The target is a DSBA-like thioredoxin domain-containing protein from the Terrabacteria group, possibly a single domain of it: MKLEFWLDYISPLCYKQHLEIESLFKKYTFEDLELLYRSYEMIPGFIPLEDCTFYRVLSHHHVLTDDEVKMTFQDIPEQLKPVKVMDIHRLSHLAKKMDLSFEFNKQVFKTYYVEKQDISNHDVLRRVAKKVGIQASHVDEVLNTDQFMSAVEMNRENAIVKGIFEIPHLRIDGKIRLSGFHTESQILEALTMASVQYRTSDFCEGEHCARKKTRWVFFYRFL

The starting design is a 93-residue minibinder: SKNEEYKEILRKILGVLEELLRLMDENPPYGFFRLMGSKRGPGPATERYFYFLKSNIAFFRNRVARYLERPRVTEEEAASAVTVFTQILGDAQ

Computed backbone of the complex, before any changes:
């Protein structure tokens, strides 16, 4: 069973979506579920201009005024600038080959939105890759060549053919589509409709932990 | 040659993609759909769709331009480009 996630790193909604997926996977263990990241450059070939603000880029791609973007994404620091994303996406395909996609994408979002680092900077990307266990020689091979550029572009061509117009976009088992931002509860409901089996994550057994196990039992009953 | 036939297909595709981008730049967002004969009415959902469609067209225009810079274009590459182009035309209406 596959959960596909079309995303870009300079989309705050995709960051918010990844946080919901992180919370979901912390609470539940899913059987035979593979999370697959699909590259989707929000602005193909984007080159930051000196006067280009993050809010200006988002207002064009979210059909919002600068004030509406500020209201929607108020936690984005003013000094955070939109950046080139091709090298990030290319490294995400390396991470997939290494079976490190989830940790790589989690670390990229944290590095950009929380640590406020320039994720187009190659030294920043090397540090991200090192933190998740990707060998420096493989990272340098990607950054010094055009490795995985075709894979990034193919992800976008396939999204076009599939009629995907909005990111974040989730697809379960090639059938169920969730276009736009969805909460962990909505994603769990969609996984259940696809007959994905799951249980609450094993941690404490005390009274302060009981409700999560109860939800799993009730949910399973409707499969 | 077969390569020149494939490149001629790609040149035609490129020309239409560039014209679509020009029309979108000049008629955002509802003017463009009116020109295309689309049934899409005014509203935030239509505006959002316009800008995502424009992004897809810009991406594909750049990809087709890069194919045309190559000395060789394969049959598979030309066929794929026609498939993506056909989807884009449907999306524009």
């Amino acid at each position: 069973m596959k959960l596909e996630f079309w995303l870009d790193y300079i989309s705050p909604l995709c960051y918010k979506q990844h946080l919901e997926i992180e919370s979901l996977f912390k609470k539940y263990t899913f059987e035979d579920l593979e999370l697959l990241y699909r590259s989707y450059e929000m602005i193909p070939g984007f080159i930051p201009l000196e006067d280009c603000t993050f809010y200006r880029v988002l207002s064009h791609h979210h059909v919002l005024t600068d004030d509406e973007v500020k209201m929607t994404f108020q936690d984005i620091p003013e000094q955070l600038k939109p950046v080139k994303v091709m090298d990030i996406h290319r490294l995400s395909h390396l991470a997939k080959k290494m079976d490190l996609s989830f940790e790589f994408n989690k670390q990229v979002f944290k590095t950009y939105y929380v640590e406020k680092q320039d994720i187009s900077n190659h030294d920043v990307l090397r540090r991200v890759a090192k933190k998740v266990g990707i060998q420096a020689s493989h990272v340098d091979e990607v950054l010094n060549t055009d490795q995985f550029m075709s894979a990034v572009e193919m992800n976008r061509e396939n999204a076009i053919v599939k009629g995907i117009f909005e990111i974040p976009h989730l697809r379960i088992d090639g059938k169920i589509r969730l276009s736009g931002f969805h909460t962990e509860s909505q994603i769990l409901e969609a996984l259940t409709m696809a007959s994905v089996q799951y249980r609450t994550s094993d941690f404490c057994e005390g009274e302060h932990c009981a409700r999560k196990k109860t939800r799993w039992v009730f949910f399973y009953r409707f499969l | 040659s077969k390569n020149e036939e494939y490149k001629e297909i790609l040149r035609k595709i490129l020309g239409v993609l560039e014209e679509l981008l020009r029309l979108m730049d000049e008629n955002p967002p509802y003017g463009f759909f009116r020109l295309m004969g689309s049934k899409r009415g005014p509203g935030p959902a239509t505006e959002r769709y316009f800008y995502f469609l424009k992004s897809n067209i810009a991406f594909f225009r750049n990809r087709v331009a890069r194919y045309l810079e190559r000395p060789r274009v394969t049959e598979e590459e030309a066929a794929s480009a026609v498939t993506v182009f056909t989807q884009i035309l449907g999306d524009a209406q």

The site combines a target helix, bearing acidic Glu153 and Glu157, basic Arg156 and nonpolar Ile160 and Val161, with loops around Pro44, His62 and Phe165. The binder meets this surface with its third helix, which includes positions 48 to 66, and its fourth, which includes positions 83 to 91. All structures and outcomes described here come from computational prediction and assessment of the interface, not from measurement.

## Step 1: position 59

For the p.Phe59Leu variant, predicted affinity falls sharply relative to the starting design. The binder's Phe59 lies against target Pro44, Glu153, Arg156, Glu157 and Ile160, whereas the leucine variant cannot be placed reliably on the target. A shorter, branched side chain may be unable to span this patch.

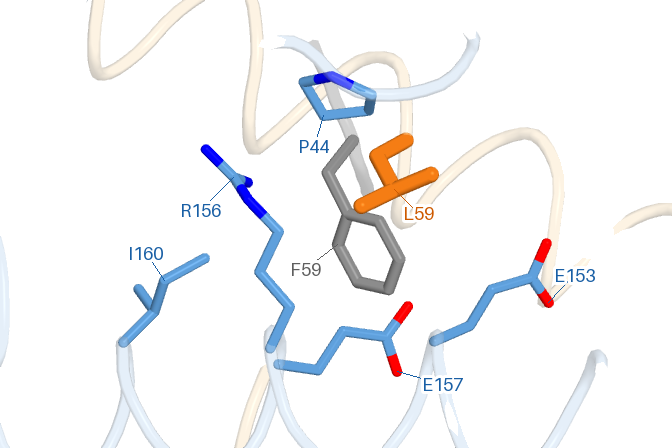
Binder p.Phe59Leu beside target Pro44, Arg156 and Ile160, with the old side chain gray, the new one orange and target residues blue. Only one of the repeated predictions is pictured each time, with dashes for its possible hydrogen bonds; the text counts only contacts that most of the models share.

## Step 2: position 59

Swapping in p.Phe59Met is predicted to leave binding about as good, and the running best is unchanged. Methionine still meets target Pro44, Glu153 and Arg156, but not Glu157 or Ile160. The binder shifts, gaining contacts such as its Phe52 with target Ile160 and losing others, including the salt bridge from its Arg48 to target Glu166. Methionine's length and flexibility may permit an adjustment that leucine cannot make.

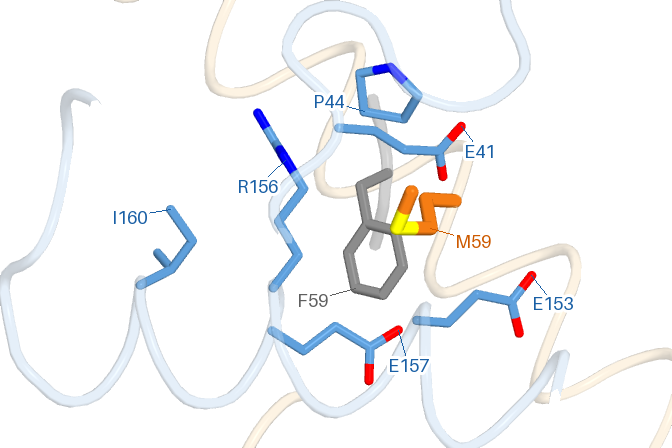
Binder p.Phe59Met among target Pro44, Glu153, Arg156, Glu157 and Ile160.

## Step 3: positions 56 and 66

The modelled interaction of the p.Asn56Ala/p.Arg66Trp variant loses much strength against the running best. Binder Asn56 hydrogen-bonds to target Tyr40 and Arg156, and binder Arg66 pairs with target Glu153. Neither replacement can reproduce these polar bonds, and no dependable complex emerges, although the cost of each mutation is unknown.

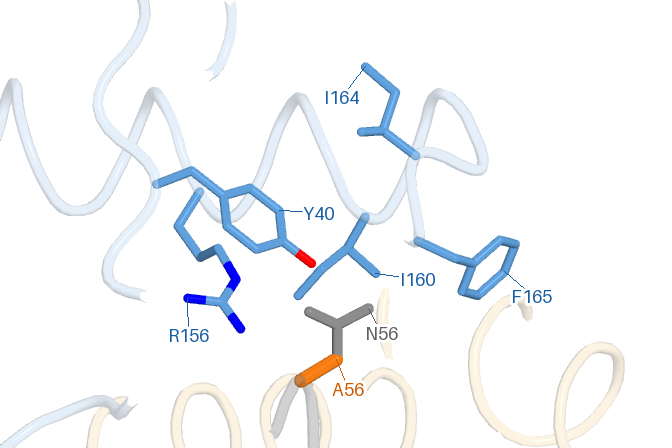
Binder p.Asn56Ala, overlaid on the earlier pose, near target Tyr40, Arg156 and Ile160.

## Step 4: positions 59 and 87

For p.Phe59Arg/p.Gln87Met, computed affinity drops steeply. The mutations replace the binder's Phe59 ring and its Gln87, which rests on target Ile160 and Val161, and the variant's placement is uncertain. A positive charge near target Arg156 is plausibly unfavorable, but the methionine may also contribute.

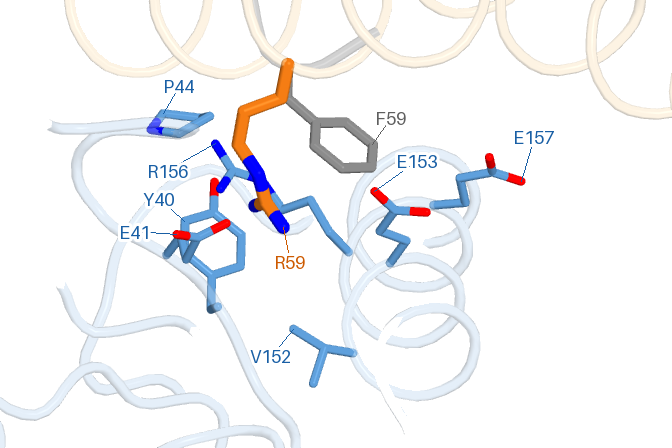
Binder p.Phe59Arg, overlaid on the earlier pose, near target Pro44, Glu153 and Arg156.

## Step 5: position 51

Introducing p.Tyr51Arg is expected to give a roughly equal binder, so it is not carried forward. Binder Tyr51 has no consistent target contact in the running best, while arginine reaches target His62. That contact appears to add little, and the position seems able to accept a positive charge.

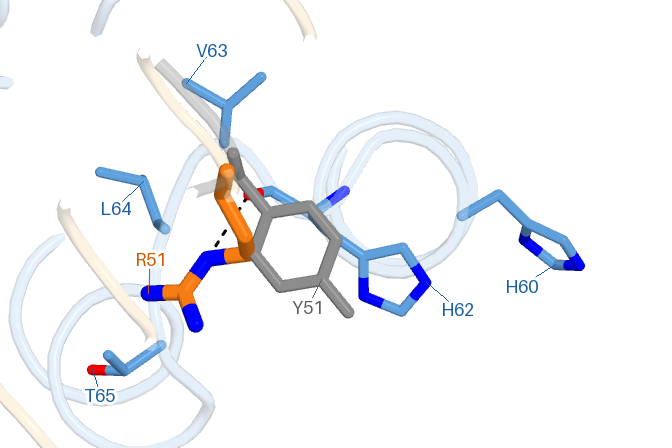
Binder p.Tyr51Arg beside target His60, His62 and Val63.

## Step 6: position 56

The interaction made by p.Asn56Tyr is predicted to be far weaker than that of the running best. The binder's small asparagine amide bonds to target Tyr40 and Arg156 while fitting against Ile160. With tyrosine, no credible binding arrangement is found, probably because the ring is too large and cannot offer the same hydrogen-bond geometry.

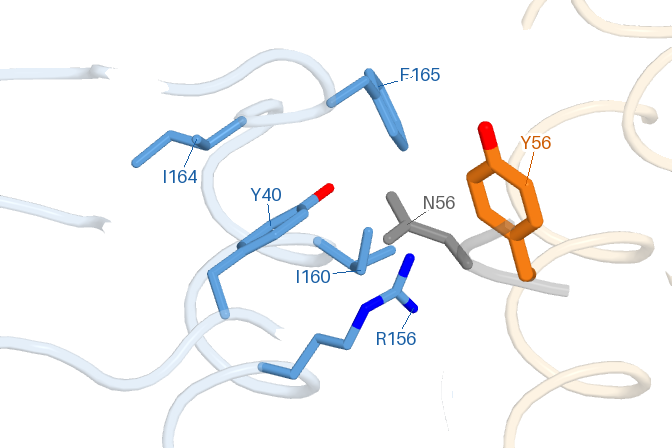
Binder p.Asn56Tyr among target Tyr40, Arg156, Ile160 and Phe165.

## Step 7: positions 48 and 56

For p.Arg48Asn/p.Asn56Gln, predicted affinity falls far below the running best. Binder position 48 gives up the charge that pairs with target Glu166, while position 56 keeps its amide on a side chain one carbon longer. Either change could disturb the polar contacts, and the complex is too uncertain to distinguish them.

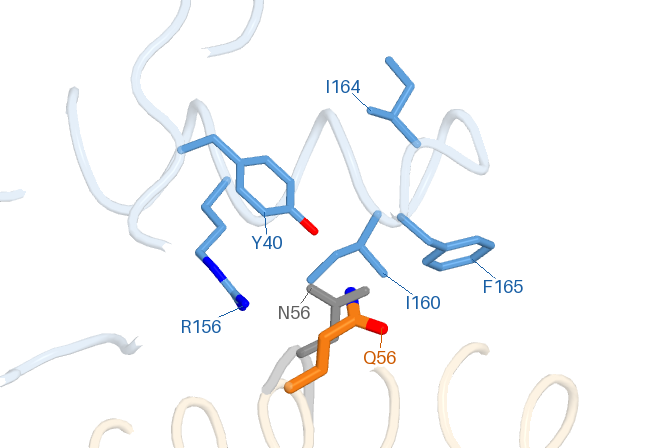
Binder p.Asn56Gln near target Tyr40, Arg156 and Ile160.

## Step 8: positions 51 and 87

Swapping in p.Tyr51Glu/p.Gln87Trp is predicted to leave a much weaker binder. The variant has no well-defined position on the target. Tryptophan may crowd target Ile160 and Val161, where glutamine fits, but an effect of the new negative charge at binder position 51 cannot be excluded.

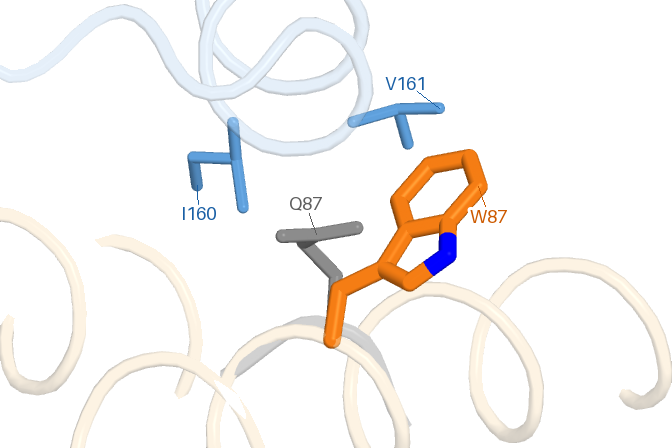
Binder p.Gln87Trp, overlaid on the earlier pose, beside target Ile160 and Val161.

## Step 9: positions 56 and 91

The computed interaction of p.Asn56Glu/p.Asp91Thr loses a great deal of strength. Glutamate lengthens binder residue 56 and removes its side-chain hydrogen-bond donor, while threonine replaces an aspartate lying against target Phe165. Any attraction to target Arg156 seems insufficient, as no reliable complex results. The effects of the mutations remain entangled.

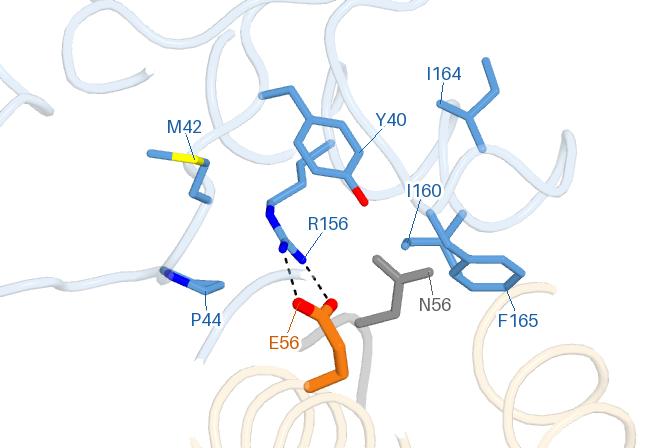
Binder p.Asn56Glu among target Tyr40, Met42, Arg156 and Phe165.

## Step 10: position 63

For p.Arg63Asn, expected affinity falls sharply. Binder Arg63 lies along target Glu153 and Glu157 and forms salt bridges with them. Short, neutral asparagine offers neither the reach nor the charge, which probably explains why the variant cannot be docked with confidence.

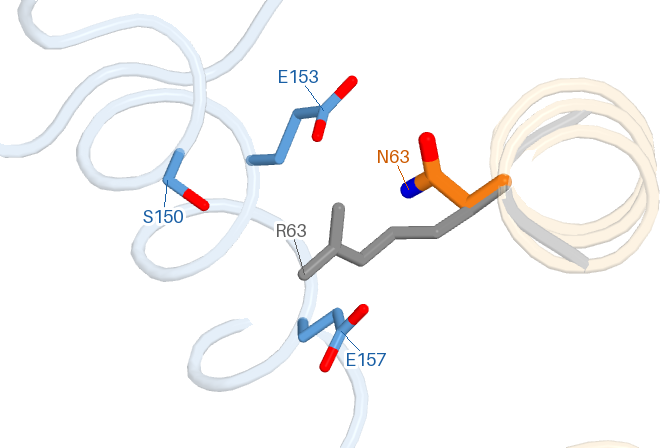
Binder p.Arg63Asn, overlaid on the earlier pose, near target Ser150, Glu153 and Glu157.

## Step 11: position 48

Introducing p.Arg48Tyr is predicted to weaken binding greatly. Tyrosine cannot make the salt bridge from binder Arg48 to target Glu166, and the bound arrangement becomes uncertain. That bridge also disappears in step 2 without a net penalty, however, so the ring's shape or the loss of positive charge more generally may be responsible.

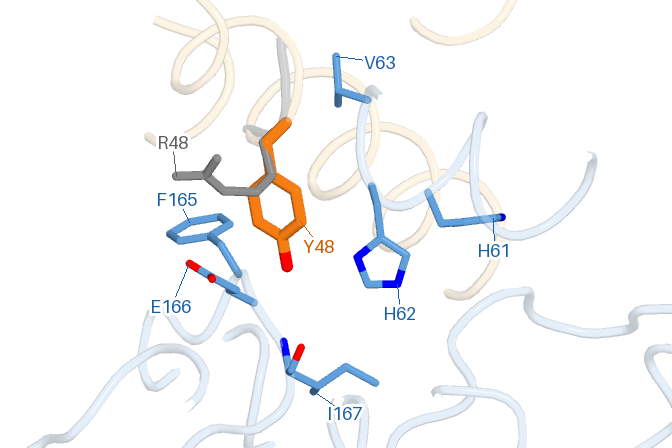
Binder p.Arg48Tyr, overlaid on the earlier pose, near target His61, Val63 and Glu166.

## Step 12: positions 52 and 63

The modelled interaction of p.Phe52Trp/p.Arg63Asn is much weaker than that of the running best. Binder Phe52 sits against target Phe165 and Glu166, but the variant yields no trustworthy structure for comparison. Because p.Arg63Asn alone causes a large predicted loss, this step says little about tryptophan at position 52.

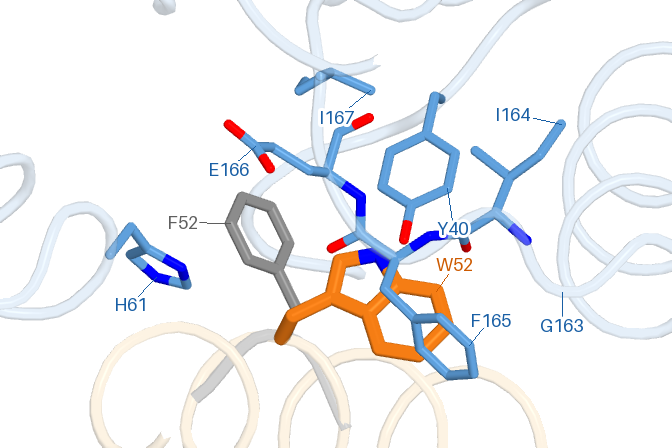
Binder p.Phe52Trp, overlaid on the earlier pose, near target His61, Phe165 and Glu166.

## Step 13: position 51

For p.Tyr51Ile, predicted affinity rises, and the variant becomes the running best. Where tyrosine has no steady partner, isoleucine grazes target His60, His61 and Val63, and neighboring binder Phe52 gains contact with His61. Meanwhile, binder Arg48 loses its salt bridge to target Glu166, and binder Ser55 its hydrogen bond to the backbone of target Met42. Closer packing may outweigh these losses, though the contacts do not clearly explain the gain.

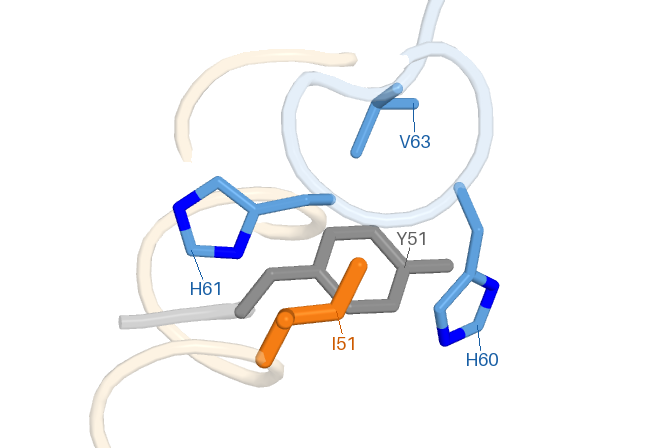
Binder p.Tyr51Ile beside target His60, His61 and Val63.

## Step 14: positions 63 and 87

Swapping p.Arg63Leu/p.Gln87Ser into the Ile51 design is expected to leave a far weaker binder. Leucine cannot form salt bridges with target Glu153 and Glu157, serine has less reach toward target Ile160 and Val161, and no convincing complex is obtained. This agrees with a need for charge at binder position 63, without isolating it.

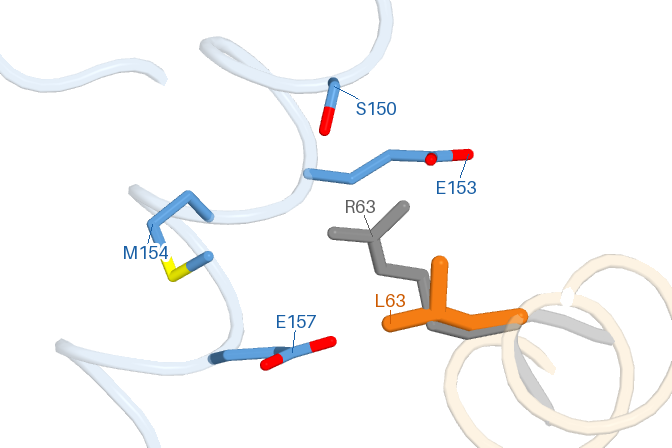
Binder p.Arg63Leu, overlaid on the earlier pose, near target Glu153, Met154 and Glu157.

## Step 15: position 84

The predicted interaction of p.Val84Ile loses strength against the running best. Like valine, isoleucine contacts target Glu157 and Ile160. Binder Asn56 regains a hydrogen bond to target Tyr40, but binder Gln87 parts from target Val161, suggesting that the extra carbon disturbs the seating of the fourth helix.

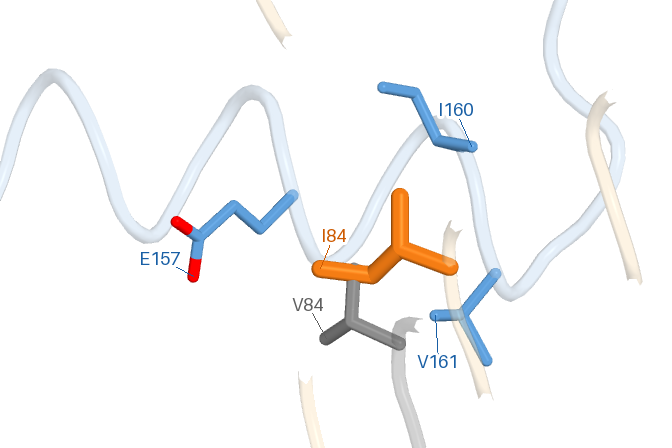
Binder p.Val84Ile beside target Glu157, Ile160 and Val161.

## Step 16: positions 51 and 55

For p.Ile51Tyr/p.Ser55Ile, computed affinity rises relative to the running best, and both mutations are kept. The restored binder Tyr51 now rests on target His62, and Ile55, like serine before it, contacts target Pro44. Binder Arg48 recovers its salt bridge to target Glu166 and binder Phe60 reaches target Glu157, while binder Glu47 leaves target Val63. Isoleucine plausibly offers the proline ring a better nonpolar partner than serine does.

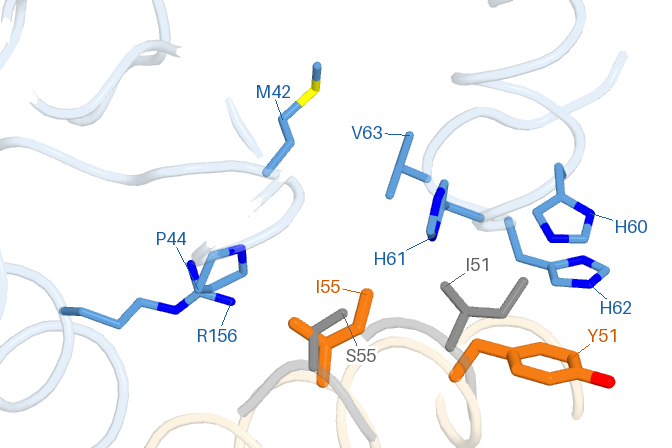
Binder p.Ile51Tyr/p.Ser55Ile near target Met42, Pro44, His62 and Val63.

## What the predictions favor

The best design overall is that of step 16: SKNEEYKEILRKILGVLEELLRLMDENPPYGFFRLMGSKRGPGPATERYFYFLKINIAFFRNRVARYLERPRVTEEEAASAVTVFTQILGDAQ

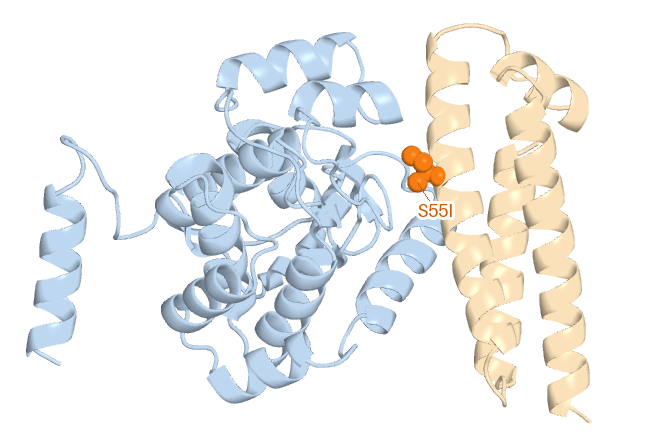
The whole final complex, with the target pale blue, the binder pale orange and the side chain that differs from the start, Ile55, as orange spheres.

Because position 51 returns to tyrosine, this design differs from the start only by p.Ser55Ile, which therefore accounts for its much stronger predicted binding.

The predictions favor a third helix with nonpolar packing flanked by positive charge. Binder Ile55 and Phe59 cover target Pro44, with Phe59 extending to Ile160, and binder Tyr49 and Phe52 lie against target Phe165. Among them, the compact amide of binder Asn56 bonds to target Arg156. At one end, binder Arg48 pairs with target Glu68 and Glu166; at the other, binder Arg63 pairs with target Glu153 and Glu157, and binder Arg66 with Glu153. On the fourth helix, Val84 and Gln87 suit the target surface around Ile160 and Val161. Binder position 51 is more permissive, accepting tyrosine, arginine or isoleucine.

The single changes to avoid, on these predictions, are leucine at binder position 59 (where methionine is tolerated), tyrosine at 48 or 56, asparagine at 63 and, less severely, isoleucine at 84. Other replacements of Asn56, and all those of Gln87, fare poorly but occur only alongside a second mutation, so the case against them is less certain.